Fitting a nanobody to the loops of a plant SUMO protein

An arginine stands in a loop of small ubiquitin-related modifier 2-like, a protein from the olive family, Oleaceae, with a tyrosine and several acidic residues close by in the chain. Arginine offers a partner a positive tip, a long stem to lean against and, like any residue, a backbone that can form hydrogen bonds. This protein was the target for a nanobody of 126 residues.

The target sequence: MAVNSNGKRPLEMPIDHPKIKLCIKTQDGDEVYYRVRRDRKIHSLLMAYCKEKNFEYEVMRFVYDGRRLDVKKTPDEIGMEDEDSIDAFTHGSGGGYLTMTLG

The starting nanobody: QVQLVESGGGLVQAGGSLRLSCAVSGRTDDIYLTGWFRQAPGKEREFVATIRTIKGTTLYADSVKGRFTISRDTAKNMVFLQMNSLKIEDTALYYCAVSKNGSLLRVYLAENYSYWGQGTQVTVSS

Predicted structure:
């Protein structure tokens, strides 16, 4: 296998950054932006979002590019890129809180 | 289960072109990469190109960059490898493979790919 200068094997890859900016959106237009590590499970972002919004994680659904997120995977494993959006859905309840529904 | 069927291999003169196809069937909802590897007699299997299922990001081995193009038809679950300016050293058995891990840092590693096709032979003559 050939090795270029300085001992590194050249393999063209897309530009990779240690962190990417992701947006979590609801149907009512609320948007929250996070900078997250590409190598950390997405579950931690989703938990932070729910804590910030005072949502109960267990009733939330998160969708990316038409697929329900596998929360055990990292942004890299899912194939997320900088500026990507996650759609967040809730099963709303009454009692004076804002209700979010699947679109 | 995922099943992969390669086609389009054959005999071609140096400087010619071939287009390989990979039909992917079965449960594909957790597949994040489809790629091509090749193996010449007496050599180890070598990464050629891969494409991300969701965003369509492509990567190529340096030896084929500028000559080969990977593309997809998501509606038909098909991935293609257009091979132009073929060289004698491109002679190999070409395999299609898929991965449940879309990380671009691991795309060149054969162990990152969970399901493999049977291969289609490409032979480039002078």

Every structure and binding outcome here was computed, and none was checked by experiment. Positions are numbered sequentially along each chain, without an antibody numbering scheme. Each step made substitutions in the best design so far, within the nanobody's binding loops, CDR1, CDR2 and CDR3. The starting design could not be placed on the target with confidence.

Step 1 changed Y to V at position 32, T to L at 57, L to I at 105 and Y to I at 108, and the predicted binding call was a loss. Spread over all three loops, these substitutions removed two aromatic rings and left only aliphatic side chains at the four positions. Neither design had a reliable pose, so no particular contact could be blamed.

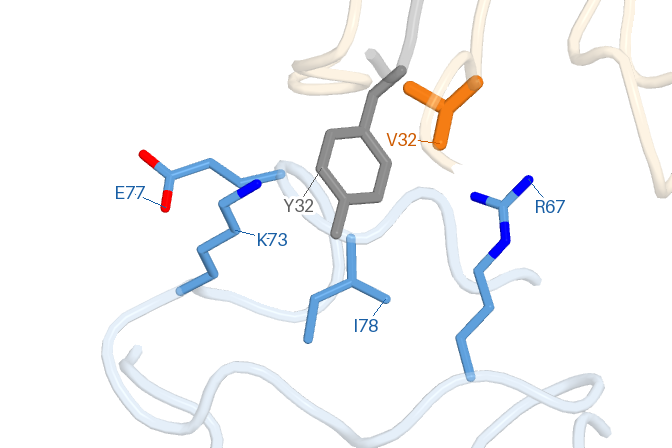
Y to V at binder position 32, with the old side chain in gray, the new one in orange and target residues R67, K73, E77 and I78 in blue. The close-ups each come from a single predicted structure, whose polar contacts are dashed; a bond that most other predictions lack is treated as absent in the text.

Step 2 compared I to R at position 31 and K to N at 55 with the starting design, and the computed outcome was negative for binding. In effect, a positive charge moved from CDR2 to CDR1 at the expense of a hydrophobic side chain. The placement remained too uncertain to say why that hurt.

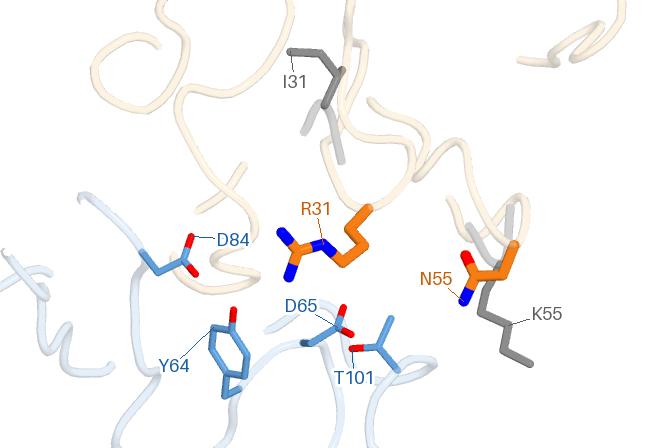
I to R at binder position 31 and K to N at 55, with target Y64, D65, D84 and T101.

Step 3 brought T to A at position 28 and L to N at 104: predicted binding deteriorated. CDR1 lost a hydroxyl group, and CDR3 exchanged a greasy side chain for a polar one of similar size. The two effects could not be separated.

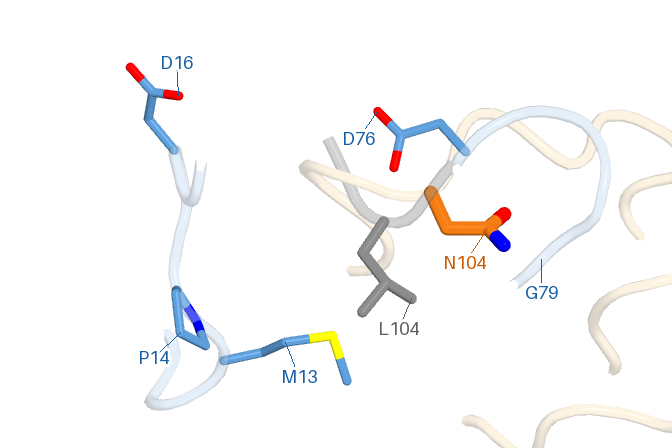
L to N at binder position 104, with target M13, P14, D16, D76 and G79.

In step 4, with I to V at position 31, L to P at 59, G to T at 102 and L to Q at 104, the modelled hold on the target loosened. Adding proline to CDR2 and removing glycine from CDR3 both restrict the backbone, which may have mattered, although there was no dependable pose to check this against.

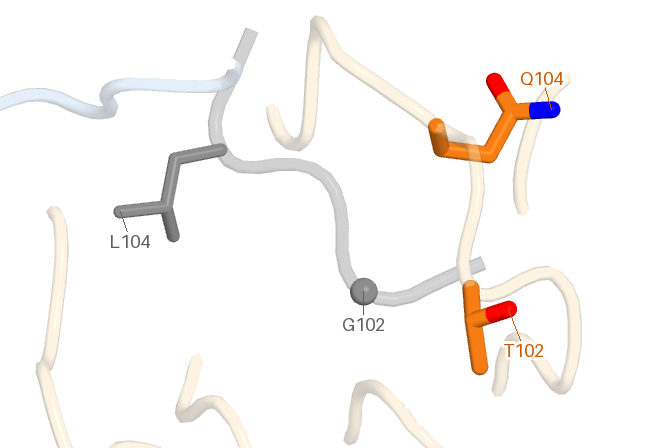
L to Q at binder position 104 and G to T at 102, with no target residue near enough to draw.

Introduced in step 5, R to Q at position 52 and L to Y at 59 were a setback for predicted binding. Both lay in CDR2, which gave up a positive charge and gained a bulky ring. Either could have been responsible.

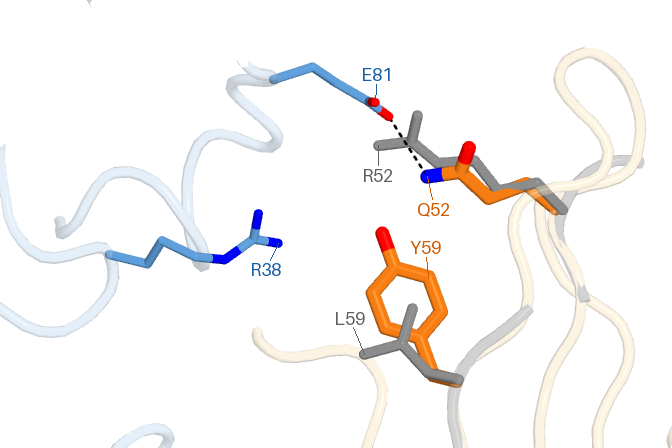
R to Q at binder position 52 and L to Y at 59, with target R38 and E81.

For step 6, I to G at position 31 and Y to Q at 32, the computed verdict was a loss. This stripped two neighbouring CDR1 residues of much of their nonpolar surface. Such surface often helps proteins fit together, but no trustworthy contacts were available to confirm that here.

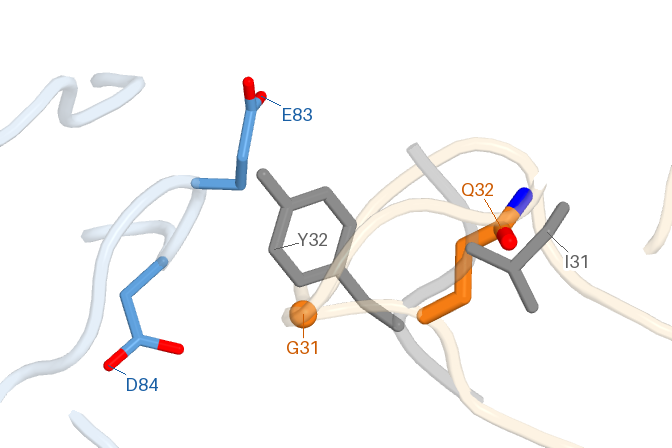
Y to Q at binder position 32 and I to G at 31, with target E83 and D84.

Step 7 combined T to N at position 28, I to L at 54, L to V at 59 and S to G at 103, and computed binding came out roughly flat. These were mild exchanges across the three loops, and none altered a charge. The pose stayed unresolved, and the substitutions were not kept.

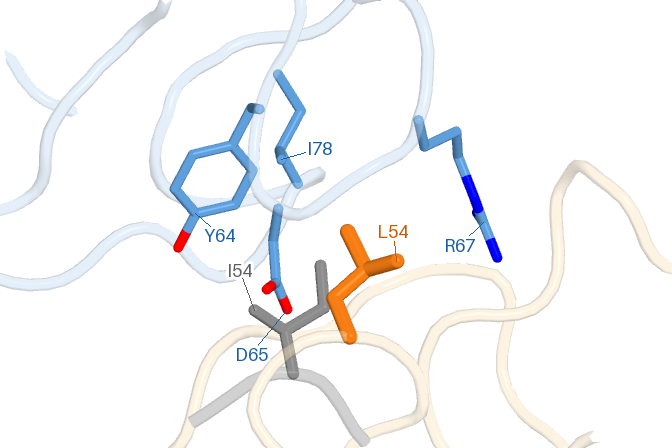
I to L at binder position 54, with target Y64, D65, R67 and I78.

Step 8 made a single substitution, D to Y at position 30: predicted binding declined. The result suggested that this CDR1 position was better served by a small acid than by a large aromatic ring, without showing whether charge or size was the reason.

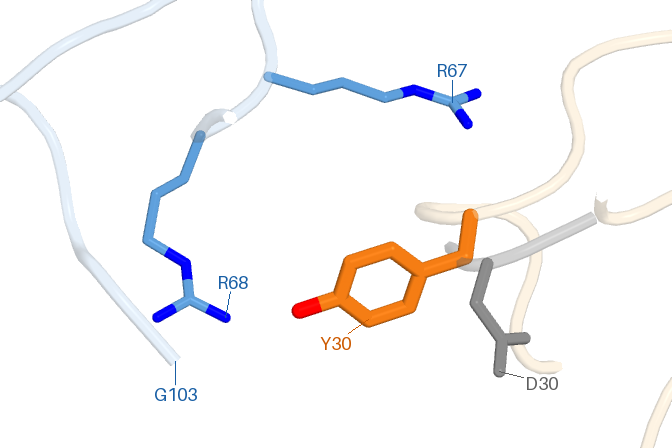
D to Y at binder position 30, with target R67, R68 and G103.

With L to F at position 59 and G to L at 102 in step 9, the nanobody's expected grip weakened. CDR2 and CDR3 each gained hydrophobic bulk. That generally pays only where there is a matching surface to cover, and this variant found no convincing place to sit.

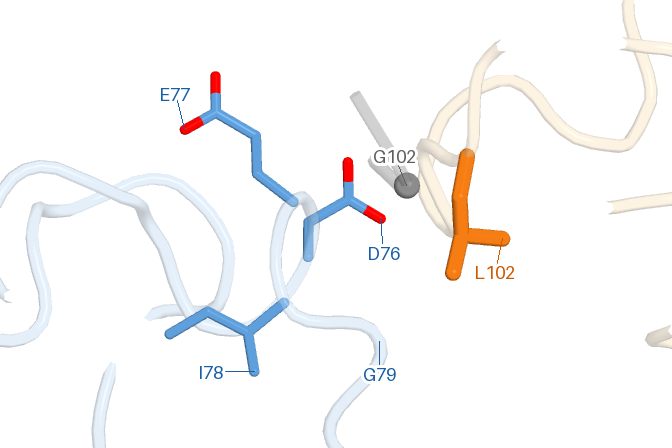
G to L at binder position 102, with target D76, E77, I78 and G79.

Made alone in step 10, Y to I at position 32 set predicted binding back. Isoleucine is hydrophobic but lacks tyrosine's flat ring and hydroxyl. Valine and glutamine had already appeared here in poorer designs, and this isolated change pointed to a preference for tyrosine itself at this spot in CDR1.

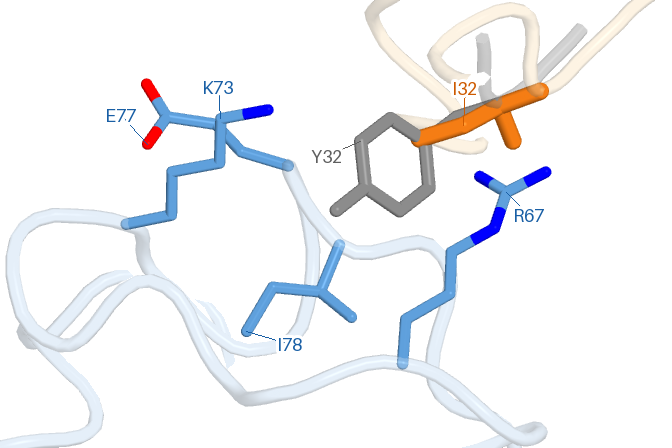
Y to I at binder position 32, with target R67, K73, E77 and I78.

The predicted binding call for step 11, S to A at position 114, was essentially no change. The substitution removed only a hydroxyl near the end of CDR3, which apparently contributed little. Serine stayed.

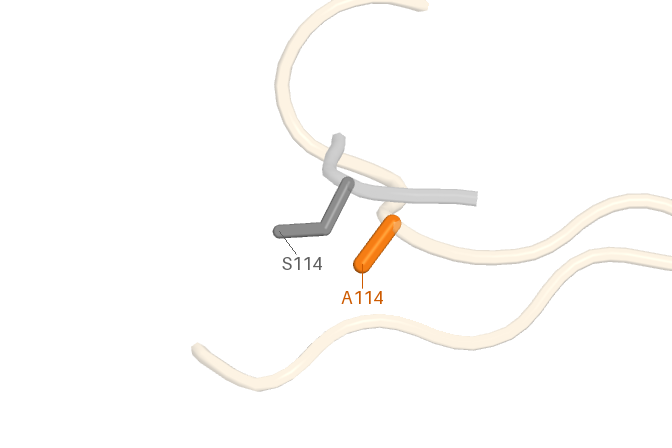
S to A at binder position 114, with no target residue close enough to show.

Step 12 set L to I at position 59 against the best design so far, and the computed result was about level. The two side chains differ only in where they branch, and CDR2 seemed to tolerate either. Leucine was retained.

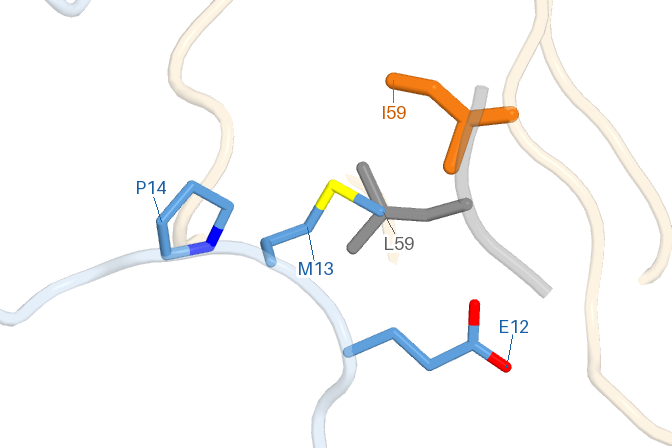
L to I at binder position 59, with target E12, M13 and P14.

Step 13 changed T to A at position 57, G to R at 102, S to E at 103 and L to M at 104: modelled binding worsened. Two small CDR3 residues became long and charged, while CDR2 lost a hydroxyl. With the pose still uncertain, contacts offered no explanation.

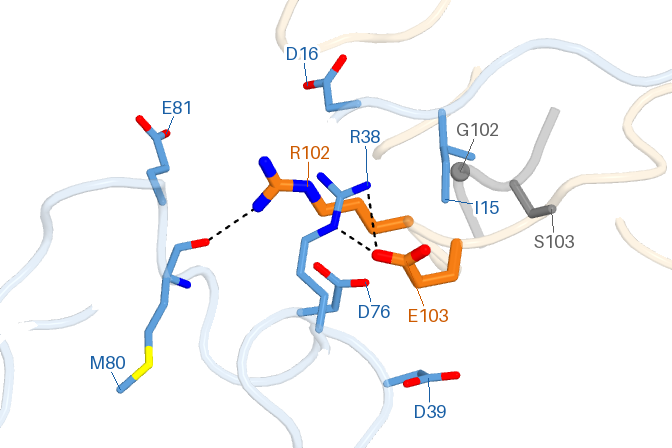
S to E at binder position 103 and G to R at 102, with target residues including D16, R38, D76 and E81.

With G to S at position 102 in step 14, the predicted hold slackened. Even a small side chain was unwelcome here, and threonine, leucine and arginine had each been part of a losing combination. CDR3 may have needed glycine's compactness or its backbone freedom. The starting nanobody was still the best design so far.

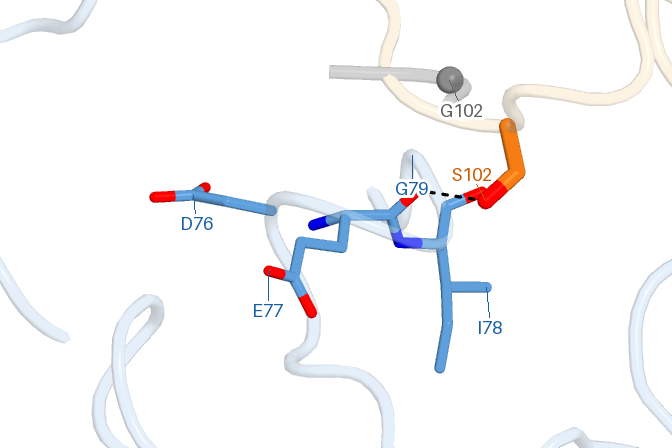
G to S at binder position 102, with target D76, E77, I78 and G79.

Introduced together in step 15, R to K at position 52 and I to L at 54 improved predicted binding, and both were carried forward. The nanobody now had a pose clear enough to read. In CDR2, K52 formed a salt bridge with target E81, rested against target G79 and hydrogen bonded to that glycine's backbone. Binder L54 nestled against target Y64, D65 and R67.

Both substitutions changed shape while preserving chemical character. Lysine's compact charged tip may have suited the space between an acid and a backbone carbonyl better than arginine's broad one, and leucine branches farther from the backbone than isoleucine does. Leucine at 54 had brought no gain in different company in step 7, but neither substitution was tested alone, so the credit belonged to the pair.

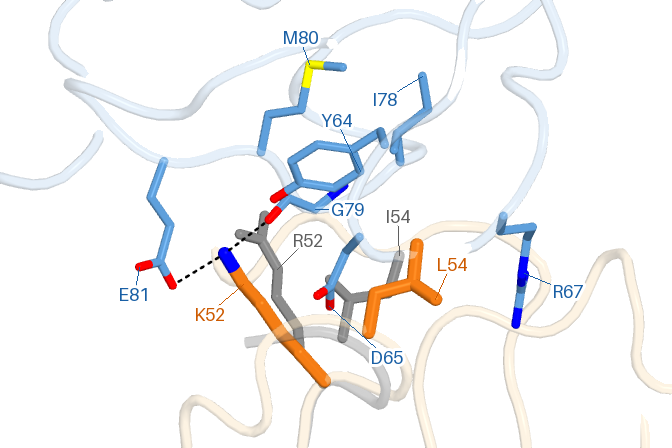
R to K at binder position 52 and I to L at 54, with target residues including Y64, D65, R67, G79 and E81.

For step 16, L to E at position 105, the computed binding call was a large gain, and the glutamate was kept. The leucine in CDR3 had made no consistent contact with the target. Glutamate formed a salt bridge with target R38, although it also came near the like charge of target D16.

Other loops adjusted too. Binder T28 and K55 gained hydrogen bonds involving backbone atoms, with target R67 and D65 respectively, while K55 stopped leaning on target D84. Replacing an idle hydrophobic residue with a charged one plausibly helped both directly and by changing how the whole nanobody sat.

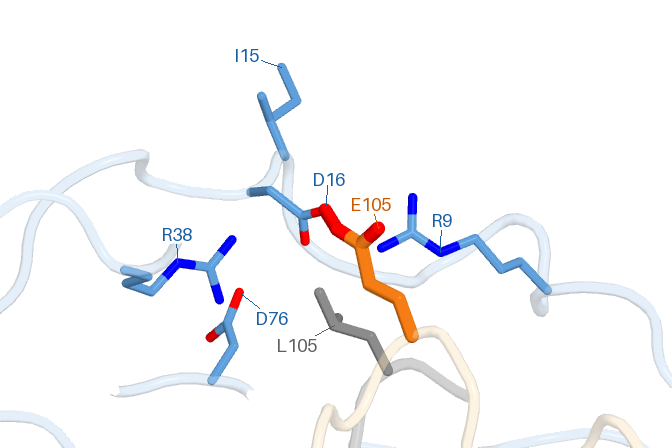
L to E at binder position 105, with target R9, I15, D16, R38 and D76.

Step 17 weighed T to V at position 53, K to T at 100, A to Q at 110 and N to Y at 112 against the best design so far, and the computed outcome was positive for binding. All four were carried forward, yet their own contacts explained little. Position 53 in CDR2 only grazed target R67 before and after. In CDR3, position 100 kept its backbone hydrogen bond with target K73, and positions 110 and 112 had no lasting contact in either form.

Elsewhere, binder D30 gained a salt bridge with target K73 while approaching the like charge of target D70, and binder K55 settled against target E81. Binder T28 lost its bond to target R67, L54 drew away from target D65, and K55 left target Y64. Removing the positive charge at position 100 may have made target K73 easier to accommodate, but no variant isolated that change.

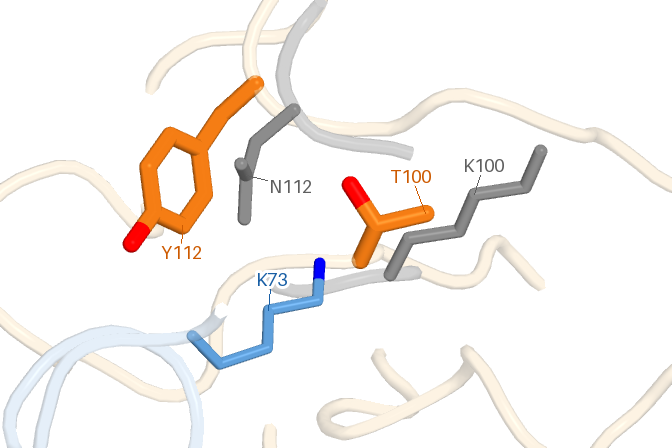
K to T at binder position 100 and N to Y at 112, with target K73.

In step 18, with K to R at position 52, L to I at 54, E to L at 105 and L to P at 109, the modelled hold loosened drastically, and the variant was dropped. Beforehand, binder K52 had engaged target G79 and E81, and L54 had lain against target Y64 and R67. Binder E105 by then only brushed target R9, so its earlier salt bridge had not lasted, and L109 had no regular partner.

Afterwards, the nanobody could no longer be placed reliably. Three of the substitutions undid steps 15 and 16, which probably accounted for much of the damage, though proline could also have distorted CDR3.

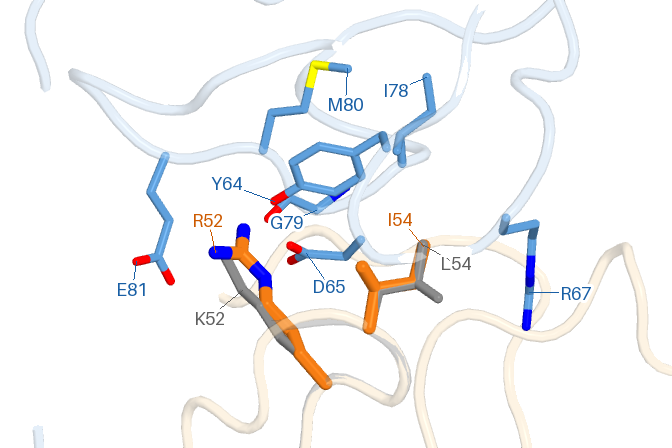
K to R at binder position 52 and L to I at 54, with target residues including Y64, R67, G79 and E81.

Introduced in step 19, D to F at position 30, Y to P at 32, L to F at 54 and Y to S at 108 were a severe setback for predicted binding, and none was kept. All four original residues had been at the interface. Binder D30 had paired with target K73, Y32 had rested on target R67, K73 and I78, and L54 had met target Y64 and R67. In CDR3, Y108 had lain against target V3, G7, K8 and R9.

The variant had no credible pose. Losing a salt bridge and two broad rings while enlarging position 54 offered several likely causes. The result agreed with the single substitutions at positions 30 and 32, but the blame could not be divided.

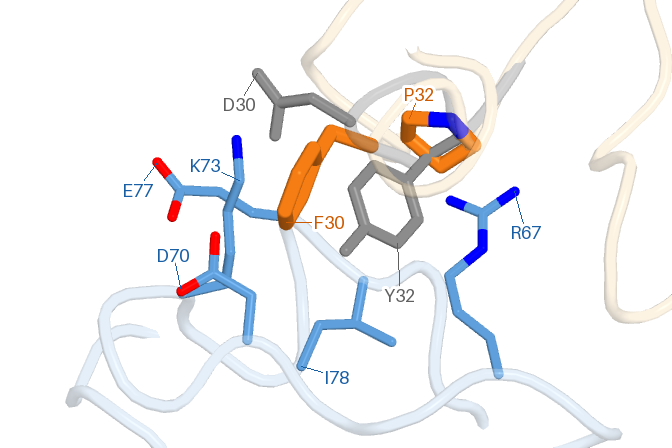
D to F at binder position 30 and Y to P at 32, with target R67, D70, K73, E77 and I78.

The best design overall came from step 17, differing from the start by K52, V53, L54, T100, E105, Q110 and Y112. Its predicted binding was far better than the starting nanobody's, though confidence in the modelled interface was only moderate.

Its sequence: QVQLVESGGGLVQAGGSLRLSCAVSGRTDDIYLTGWFRQAPGKEREFVATIKVLKGTTLYADSVKGRFTISRDTAKNMVFLQMNSLKIEDTALYYCAVSTNGSLERVYLQEYYSYWGQGTQVTVSS

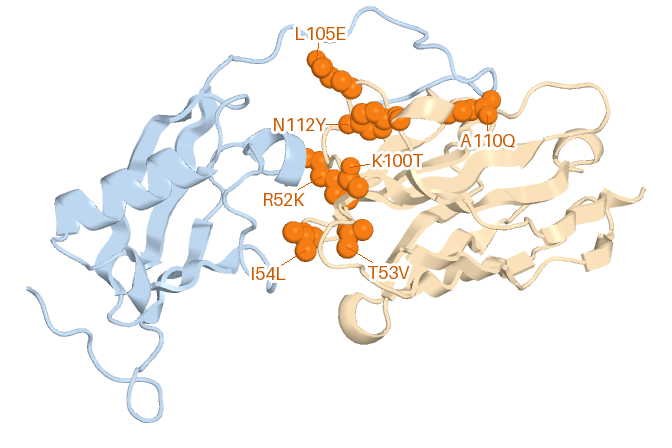
The whole final complex, with the target in pale blue, the binder in pale orange and the side chains that differ from the start as orange spheres.

The predictions favored a binder that gathered CDR1 and CDR2 around target R67. Binder D29 and I31 made backbone hydrogen bonds with it, while a tyrosine at 32 and a leucine at 54 supplied close-fitting surface. Around that centre, the favored charges complemented the target's: an acid at 30 for target K73, a lysine at 52 for target E81 and the G79 backbone, and a lysine at 55 for target D84. A small polar threonine at 57 added a hydrogen bond to target E81.

In CDR3, the favored design ran positions 100 to 103 along target K73, D76 and E77, largely through backbone hydrogen bonds, with glycine preferred at 102. A tyrosine at 108 met the target's N-terminal stretch, and glutamate was strongly preferred to leucine at 105, even though its partner varied. The predictions argued against adding a side chain at 102, giving up the ring at 32 or putting an aromatic residue in place of the acid at 30. They also cautioned against treating similar residues as interchangeable at 52 and 54, where lysine with leucine fared better than arginine with isoleucine.